# Minibinder substitutions against single-stranded DNA-binding protein

Target, single-stranded DNA-binding protein: MNPQIIITGRIGQDPVALPNGGARLRVVTNDQVKNEETGKWEDKQTSWFTVKAWRKQAEQALAVLKKGQEVTIVGKIYEEHWVDKNTGQERSGYDIIAQSIAVGIYTLDKEQSEAPKAFIRVDEVPF

Starting binder: GEEVEFIKEYEKGDKSVAFFYDFEYGNYFLVIFDDDDNDFDVLPLYNVSIEEAIEIFNELVKEIQ

Computed backbone of the complex, before any changes:
Amino acid sequence: MNPQIIITGRIGQDPVALPNGGARLRVVTNDQVKNEETGKWEDKQTSWFTVKAWRKQAEQALAVLKKGQEVTIVGKIYEEHWVDKNTGQERSGYDIIAQSIAVGIYTLDKEQSEAPKAFIRVDEVPF
Amino acid sequence: GEEVEFIKEYEKGDKSVAFFYDFEYGNYFLVIFDDDDNDFDVLPLYNVSIEEAIEIFNELVKEIQ
């Protein structure tokens, strides 16, 4: 059976509904290294994963997930193969069959925390 | 749809098999559900004709009948 994988990355675009109760997520992961000369962190590698979900998990993902949110995906990884429509060359990549999708709580309220902080003092927040 | 087309599905009880075509990857695939366990698997079908894909779908359907 397909091996299990855990990834943490960011949603690269709003989730897309698939027919028959499915959802497709595009998750971006970055591997970063520190530049020894500048002391700054730089992207070493960017990886894209396509995550598929069905049923209740797909419905909830479509309702709550948005581009930019951090997610941790537990799932089963399998290889996909295709022919690039522009070049005609064979390509391969990895898709994840979602078993669990967890949203980074830090990023869940990004829109709310950004706007209210600009117009509301801390001691006036109704929550 | 645009990137994925649903072709058909067979359900019995908590088990089902759904049959799709993926326009991005250019292949058929099956999704095998076990709703009692909230589980599914994806089986991509490479280098097969529509007729061969249907045969594989029908074999999986027989397993849940």
């Amino acid at each position: 059976m397909n091996p299990q994988i855990i990834i943490t990355g960011r949603i690269g675009q709003d989730p897309v509904a698939l027919p028959n109760g499915g959802a497709r997520l595009r998750v971006v992961t970055n591997d970063q290294v520190k530049n020894e000369e500048t002391g700054k962190w730089e992207d070493k590698q960017t990886s894209w994963f396509t995550v598929k979900a069905w049923r209740k998990q797909a419905e909830q993902a479509l309702a709550v997930l948005k581009k930019g949110q951090e997610v941790t995906i537990v799932g089963k990884i399998y290889e996909e193969h295709w022919v690039d429509k522009n070049t005609g060359q064979e390509r391969s990549g990895y898709d994840i069959i979602a078993q669990s999708i967890a949203v980074g709580i830090y990023t869940l309220d990004k829109e709310q925390s950004e706007a209210p902080k600009a117009f509301i003092r801390v001691d006036e927040v109704p929550f | 749809g645009e990137e994925v087309e649903f072709i058909k599905e067979y359900e019995k009880g908590d088990k089902s098999v759904a049959f799709f075509y993926d326009f991005e990857y250019g292949n058929y695939f099956l999704v095998i559900f076990d709703d009692d366990d909230n589980d599914f698997d994806v089986l991509p079908l490479y280098n097969v004709s529509i007729e061969e894909a249907i045969e594989i779908f029908n074999e999986l359907v027989k397993e849940i009948q």

All structures and outcomes here were computed by a prediction model, not measured, and real binding may differ.

## Mutant 1: Val42Leu

Introducing Val42Leu into the binder lowered its predicted affinity. Val42, on the fourth strand, had rested against the target's Tyr78 and Ile97. With the longer leucine, the model could not place the binder reliably, so the cause was unclear. The starting design remained the running best.

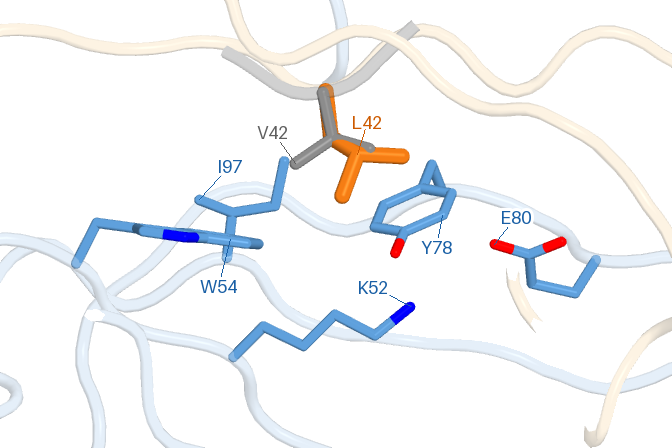
Val42Leu near target Trp54, Tyr78 and Ile97, with the old side chain gray, the new one orange and target residues blue. Here and below, any dashes link polar atoms that lie close in one sampled model; the text counts only contacts that most of the models share.

## Mutant 2: Phe40Tyr

Predicted binding improved with Phe40Tyr, which became the running best. Phe40, also on the fourth strand, had touched the target's Ala53, Trp54 and Ile97 and made a backbone hydrogen bond to Lys76. Tyrosine kept the Ile97 contact, while binder Asp41 and the Val42 backbone gained hydrogen bonds to target Asn2. The added hydroxyl may have shifted the strand toward that partner.

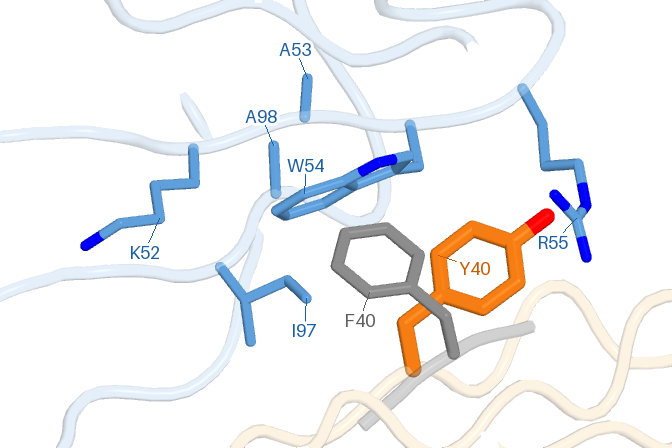
Phe40Tyr near target Ala53, Trp54, Arg55 and Ile97.

## Mutant 3: Val42Leu

With Val42Leu on the Tyr40 background, affinity was expected to decrease, and the running best stood. Leucine lay against the target's Trp54 and Ile97, and its backbone bonded to Tyr78 instead of Asn2. Binder Asp41 also lost Asn2, which perhaps outweighed a new salt bridge from binder Asp22 to target Lys52.

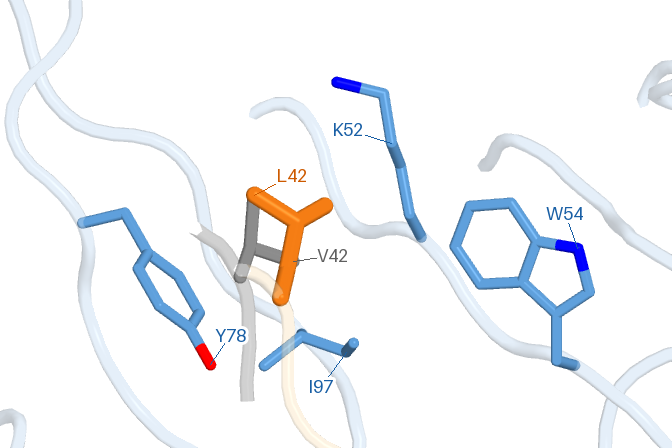
Val42Leu near target Lys52, Trp54, Tyr78 and Ile97.

## Mutant 4: Phe33Met

Phe33Met read as a probable gain in affinity and was carried forward. On the third strand, methionine touched the target's Trp54 and Arg55 just as phenylalanine had, while binder Glu24 lost its salt bridge to target Arg24. A flexible side chain may have fitted better, but the contacts did not explain the gain.

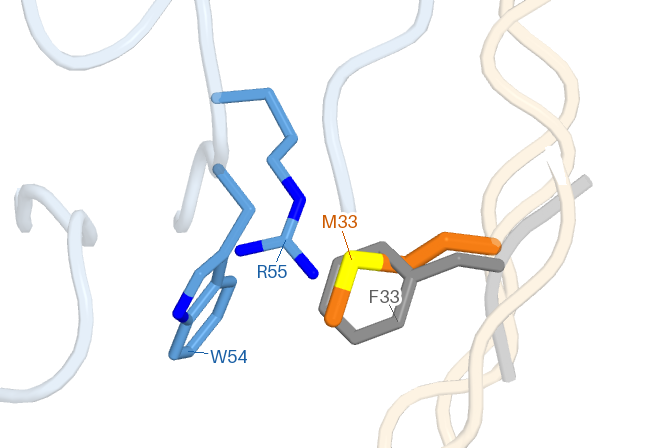
Phe33Met beside target Trp54 and Arg55.

## Mutant 5: Phe6Met

Introducing Phe6Met sharply lowered predicted affinity, and it was dropped. Phe6, on the first strand, had covered the target's Pro19 and Asn20, and the mutant had no dependable docked position. Aromatic rings stack well against proline, and methionine probably lacked the flat face needed.

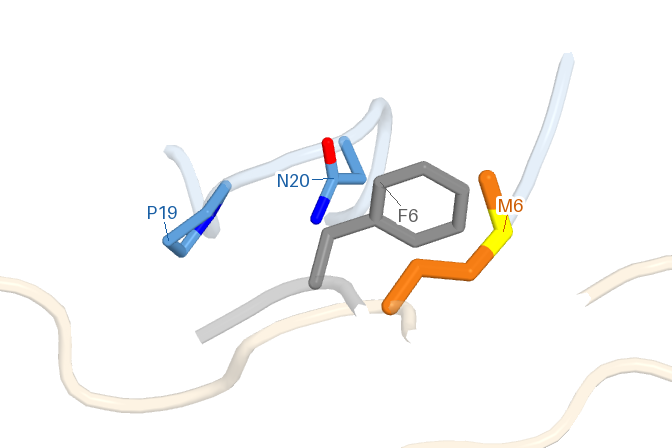
Phe6Met beside target Pro19 and Asn20.

## Mutant 6: Val42Leu

Modelled binding improved with Val42Leu on the background of Tyr40 and Met33, making this the running best. Leucine now preserved valine's contacts with the target's Tyr78 and Ile97 and its backbone bond to Asn2. Binder Asp41 added a hydrogen bond to the Asn2 backbone. Leucine's value apparently depended on its surroundings: Met33 may have let it fit without displacing the strand.

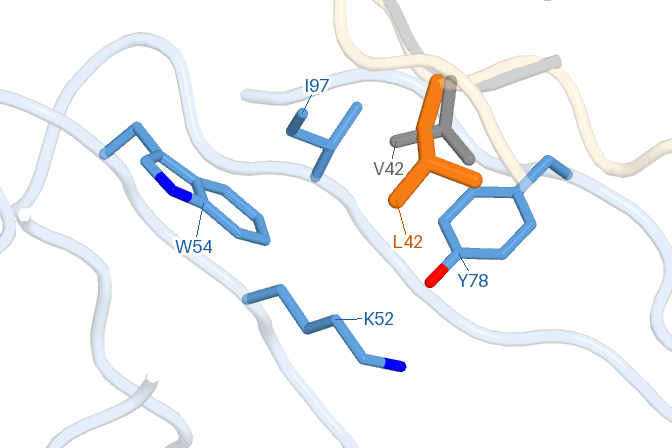
Val42Leu among target Lys52, Trp54, Tyr78 and Ile97.

## Mutant 7: Asp39Leu + Tyr40Glu + Leu42Met

With Asp39Leu + Tyr40Glu + Leu42Met, affinity was expected to fall steeply, and none was kept. Leu39 replaced a salt bridge to target Lys76 and a hydrogen bond to Gln99 with nonpolar contacts to Ile97 and Gln99. Glu40 gave up the target's Arg55 and Ile97 for a backbone bond to Lys76. Met42 still touched target Tyr78 and Ile97, but its backbone switched from Asn2 to Tyr78. No single substitution could be blamed.

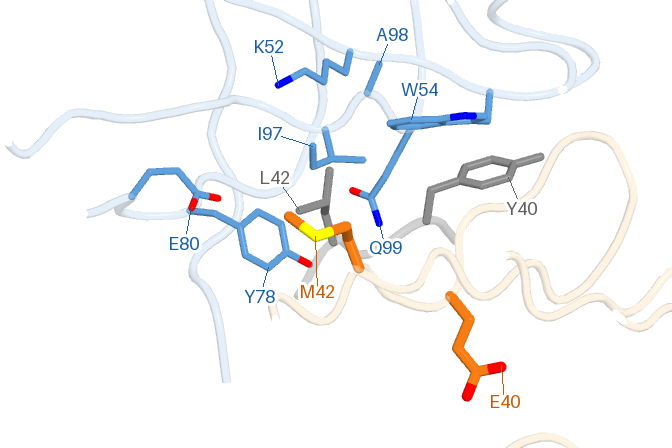
Leu42Met and Tyr40Glu near target Trp54, Tyr78, Ile97 and Gln99.

## Mutant 8: Asp39Tyr

Asp39Tyr came out as a large predicted loss and was discarded. Aspartate had paired with the target's Lys76 and Gln99, whereas tyrosine found no lasting partner. Binder Asp41 also let go of target Asn2. Both replacements at position 39 removed its charge, suggesting that the Lys76 salt bridge helped hold the strand in place.

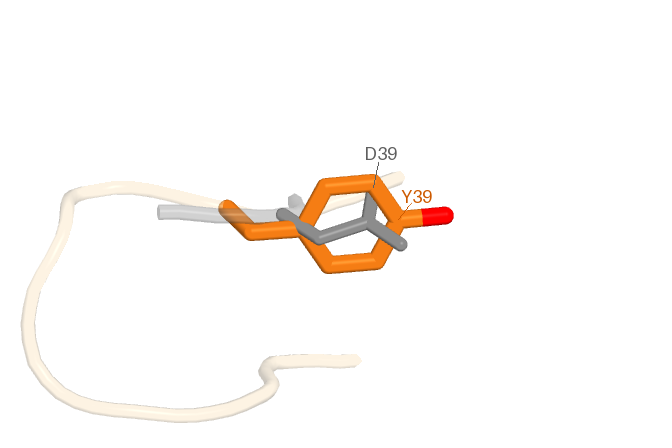
Asp39Tyr, with the old binder laid onto the new pose and no target residue close enough to draw.

## Mutant 9: Phe20Trp

Introducing Phe20Trp greatly reduced computed affinity, leaving the running best unchanged. Phe20, on the second strand, had nestled among the target's Pro19, Asn20 and Trp54. The mutant could not be docked with confidence, possibly because the larger indole did not fit that space.

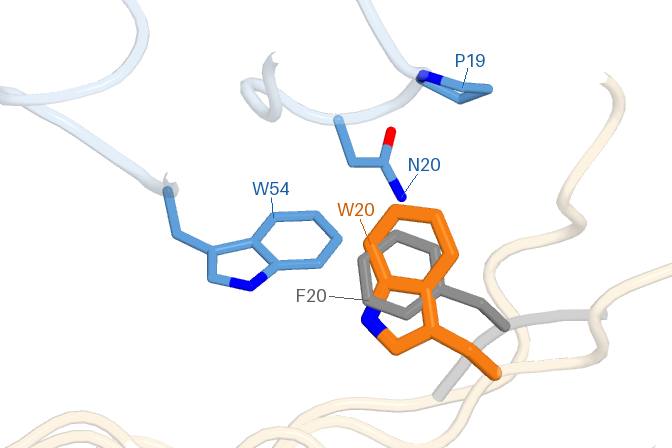
Phe20Trp among target Pro19, Asn20 and Trp54.

## Mutant 10: Asp41Tyr

Predicted binding worsened greatly with Asp41Tyr, which was rejected. Asp41 had hydrogen-bonded to target Asn2 and formed a salt bridge with Lys76. No reliable arrangement of the complex emerged with tyrosine, whose bulky, neutral ring presumably could not serve both partners as a carboxylate did.

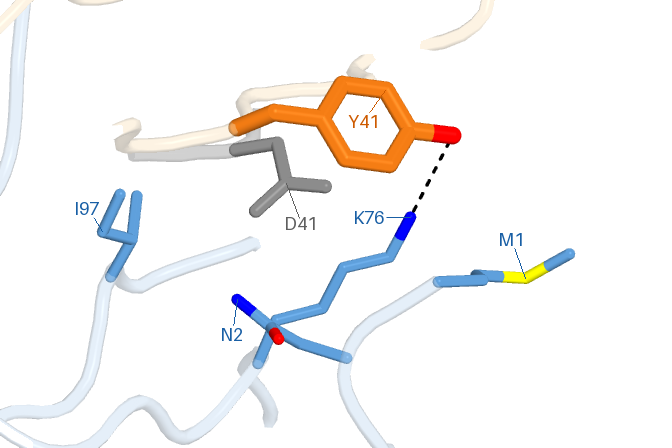
Asp41Tyr near target Met1, Asn2, Lys76 and Ile97.

## Mutant 11: Leu30Ile + Asn47Lys + Val48Ile

With Leu30Ile + Asn47Lys + Val48Ile, affinity was expected to increase, and all three entered the running best. Position 30, on the third strand, and loop position 48 had no persistent target contact before or after. Lys47 formed a salt bridge to target Glu90, where asparagine had had no partner. Binder Asn27 gained a bond to the target's His81 backbone, and binder Tyr46 traded target Glu79 and Glu80 for Trp82. The new charge pair was a plausible contributor, but was never tested alone.

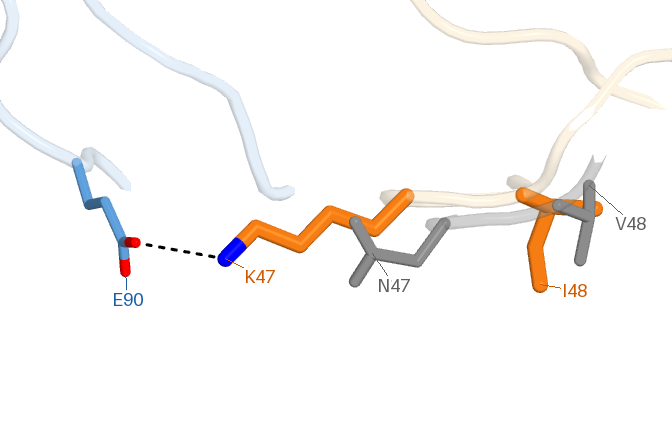
Asn47Lys and Val48Ile, with target Glu90.

## Mutant 12: Asp22Asn

Asp22Asn probably made no real difference to modelled affinity and was not adopted. On the second strand, aspartate's salt bridge to target Lys52 dwindled to a glancing contact with neutral asparagine, while binder Asn27 switched from target His81 to Glu80. The bridge seemed dispensable, or was offset by nearby rearrangements.

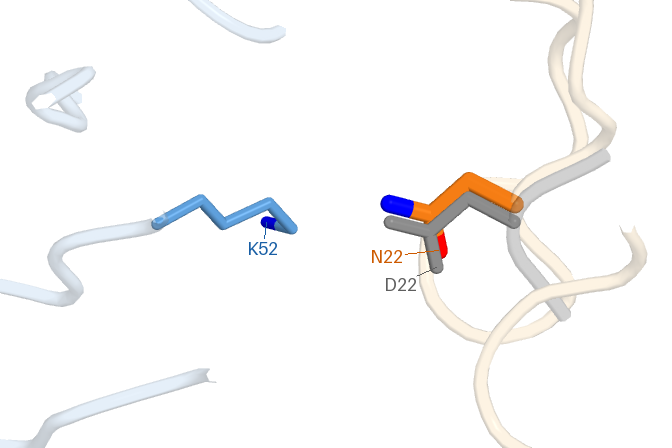
Asp22Asn beside target Lys52.

## Mutant 13: Glu9Asp

Introducing Glu9Asp left predicted affinity about level, so the running best stayed. Glu9, on the first strand, had hydrogen-bonded to target Asn20 and paired with Arg55. The shorter aspartate only grazed Asn20. Other binder residues, including Asp35, still engaged target Arg55, which may have cushioned the loss.

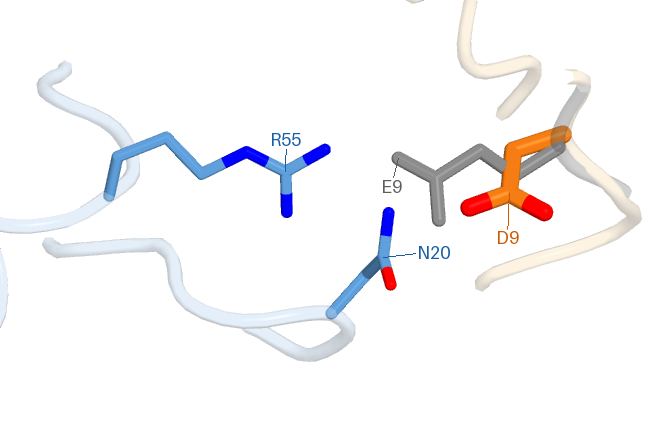
Glu9Asp near target Asn20 and Arg55.

## Mutant 14: Leu42Tyr

Computed binding worsened sharply with Leu42Tyr, and leucine was retained. Tyrosine added hydrogen bonds to the target's Lys52, Glu80 and Asp95, but its backbone moved from Asn2 to Tyr78. Binder Tyr40 lost target Ile97, and binder Asp41 lost the Asn2 backbone. The ring probably won its polar contacts by pushing the strand out of position.

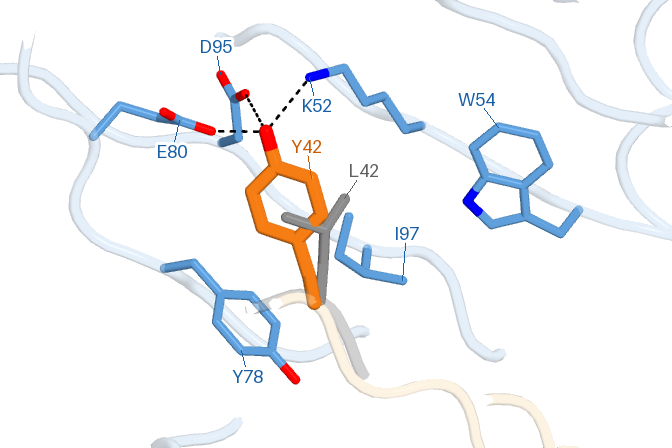
Leu42Tyr among target Lys52, Tyr78, Glu80, Asp95 and Ile97.

## Mutant 15: Asp35Glu

With Asp35Glu, affinity was expected to stay put, and it was not carried forward. Both acids lay against target Arg55 and formed a salt bridge with it. The binder loop and the long arginine were probably flexible enough to absorb the extra methylene.

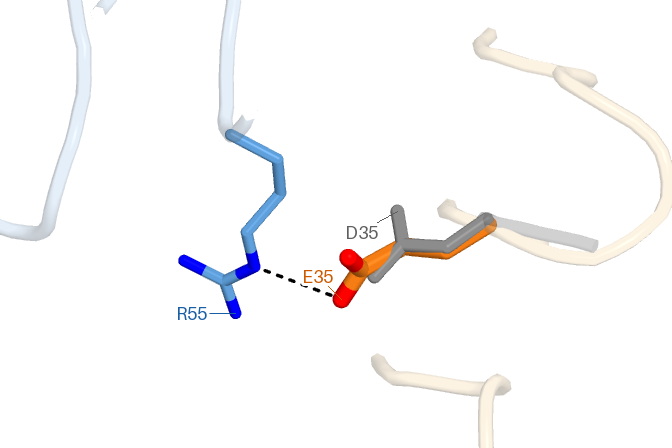
Asp35Glu beside target Arg55.

## Mutant 16: Tyr40Gln

Tyr40Gln read as a probable loss in affinity, so tyrosine stayed. Glutamine kept contact with target Ile97, touched Trp54 and hydrogen-bonded to its backbone, but binder Asp41 lost Asn2. Together with the phenylalanine result, this suggested that tyrosine mattered partly through how it positioned its neighbors.

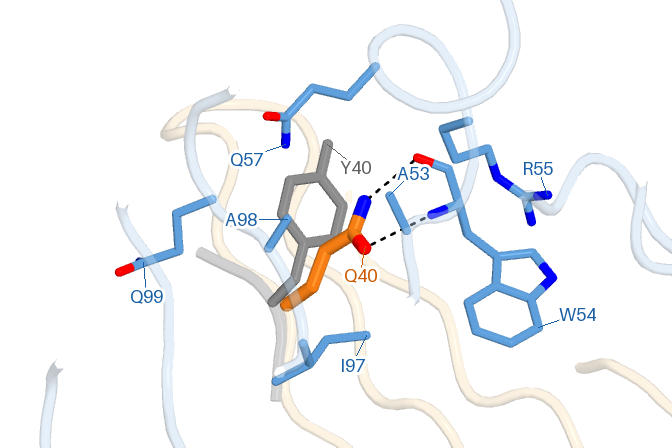
Tyr40Gln near target Trp54, Arg55, Ile97 and Gln99.

## Mutant 17: Leu42Asp

Introducing Leu42Asp cut predicted affinity severely, and it was set aside. Leucine had lain against the target's Tyr78 and Ile97, while the mutant's placement was uncertain. Burying a carboxylate on that hydrophobic patch, near target Glu80, was likely costly.

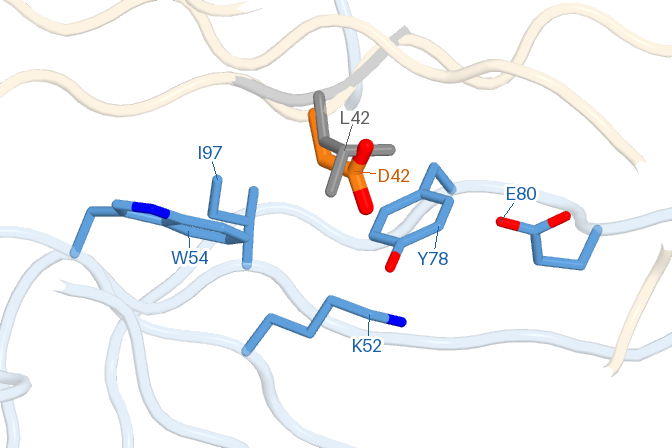
Leu42Asp laid onto the earlier design's pose, near target Tyr78, Glu80 and Ile97.

## Mutant 18: Glu9Asn + Pro44Asn + Lys47Arg

Modelled binding worsened with Glu9Asn + Pro44Asn + Lys47Arg, and the running best held. Asn9 lost the bridge to target Arg55 and scarcely reached Asn20. Asn44 exchanged proline's packing against target Tyr78 and Glu80 for hydrogen bonds to Glu80 and the Glu79 backbone. Arg47 kept the bridge to target Glu90. Since Glu9Asp had shed similar contacts harmlessly, losing the proline was a reasonable but unproven suspect.

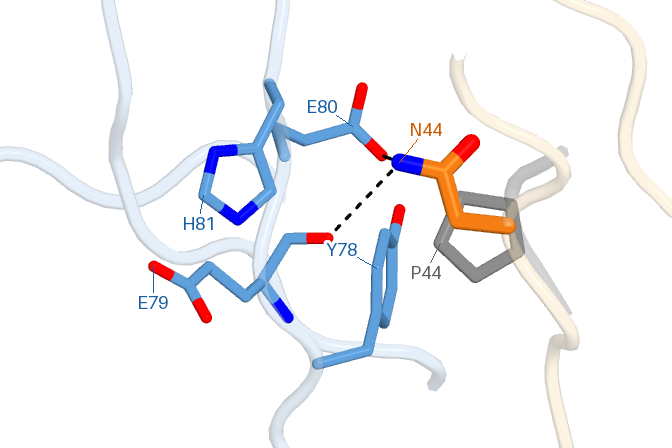
Pro44Asn near target Tyr78, Glu79, Glu80 and His81.

## Mutant 19: Phe6Met + Asn38Leu + Asp41Glu

With Phe6Met + Asn38Leu + Asp41Glu, affinity was expected to decrease, and none was kept. Met6 touched target Asn20 but no longer Pro19, and Leu38 lost the backbone bond to target Gln99. Glu41 preserved the bonds to target Asn2 and Lys76, while binder Glu11 lost its bridge to target Arg55. Phe6Met had been harmful alone on an earlier background, so it may have contributed here.

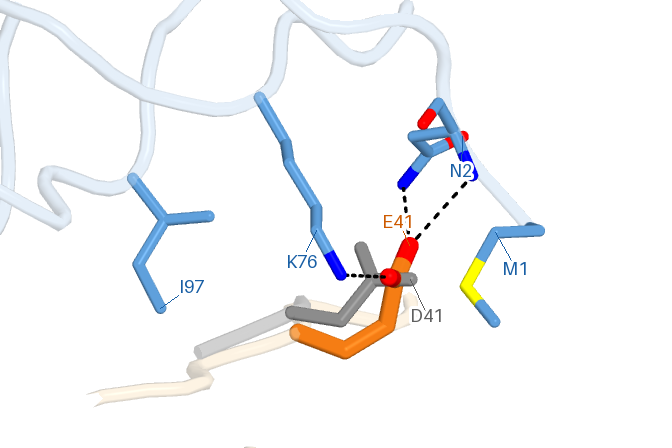
Asp41Glu near target Met1, Asn2, Lys76 and Ile97.

## Final design

The overall best was mutant 11, carrying Leu30Ile + Phe33Met + Phe40Tyr + Val42Leu + Asn47Lys + Val48Ile. It was predicted to bind far better than the starting design, with a confidently modelled interface.

Final binder: GEEVEFIKEYEKGDKSVAFFYDFEYGNYFIVIMDDDDNDYDLLPLYKISIEEAIEIFNELVKEIQ

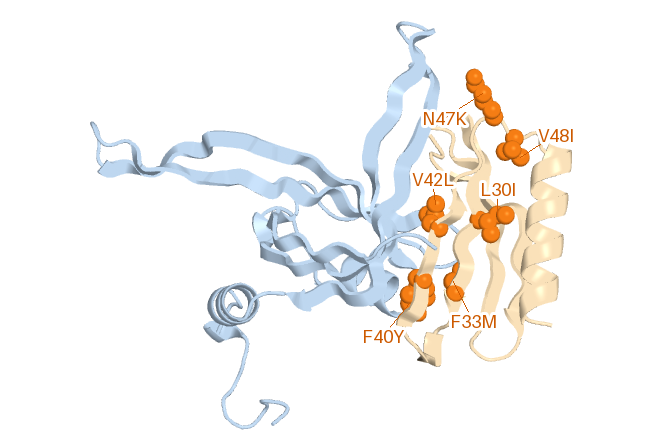
The final complex, with the target pale blue, the binder pale orange and side chains that differ from the start as orange spheres.

## What the target wants from a binder

The predictions favored phenylalanine at binder positions 6 and 20, over the target's Pro19 and Asn20. Binder Phe20, Phe29, Val31 and Met33 supplied a hydrophobic surface for target Trp54.

On the fourth strand, they favored acids at 39 and 41 facing target Lys76, with Tyr40 and a medium aliphatic residue at 42 covering target Ile97 and Tyr78. Leucine there helped only once both Tyr40 and Met33 were present. Mutants that lost hydrogen bonds from binder positions 41 or 42 to target Asn2 consistently fared worse.

At the edges, Pro44 against target Tyr78 and a positive residue at 47 facing target Glu90 looked useful, though neither was isolated. Binder positions 9, 22 and 35 tolerated conservative changes.

The predictions disfavored methionine at 6, tryptophan at 20, tyrosine at 39, 41 or 42, glutamine at 40 and aspartate at 42. New hydrogen bonds did not appear to repay disturbing the fourth strand.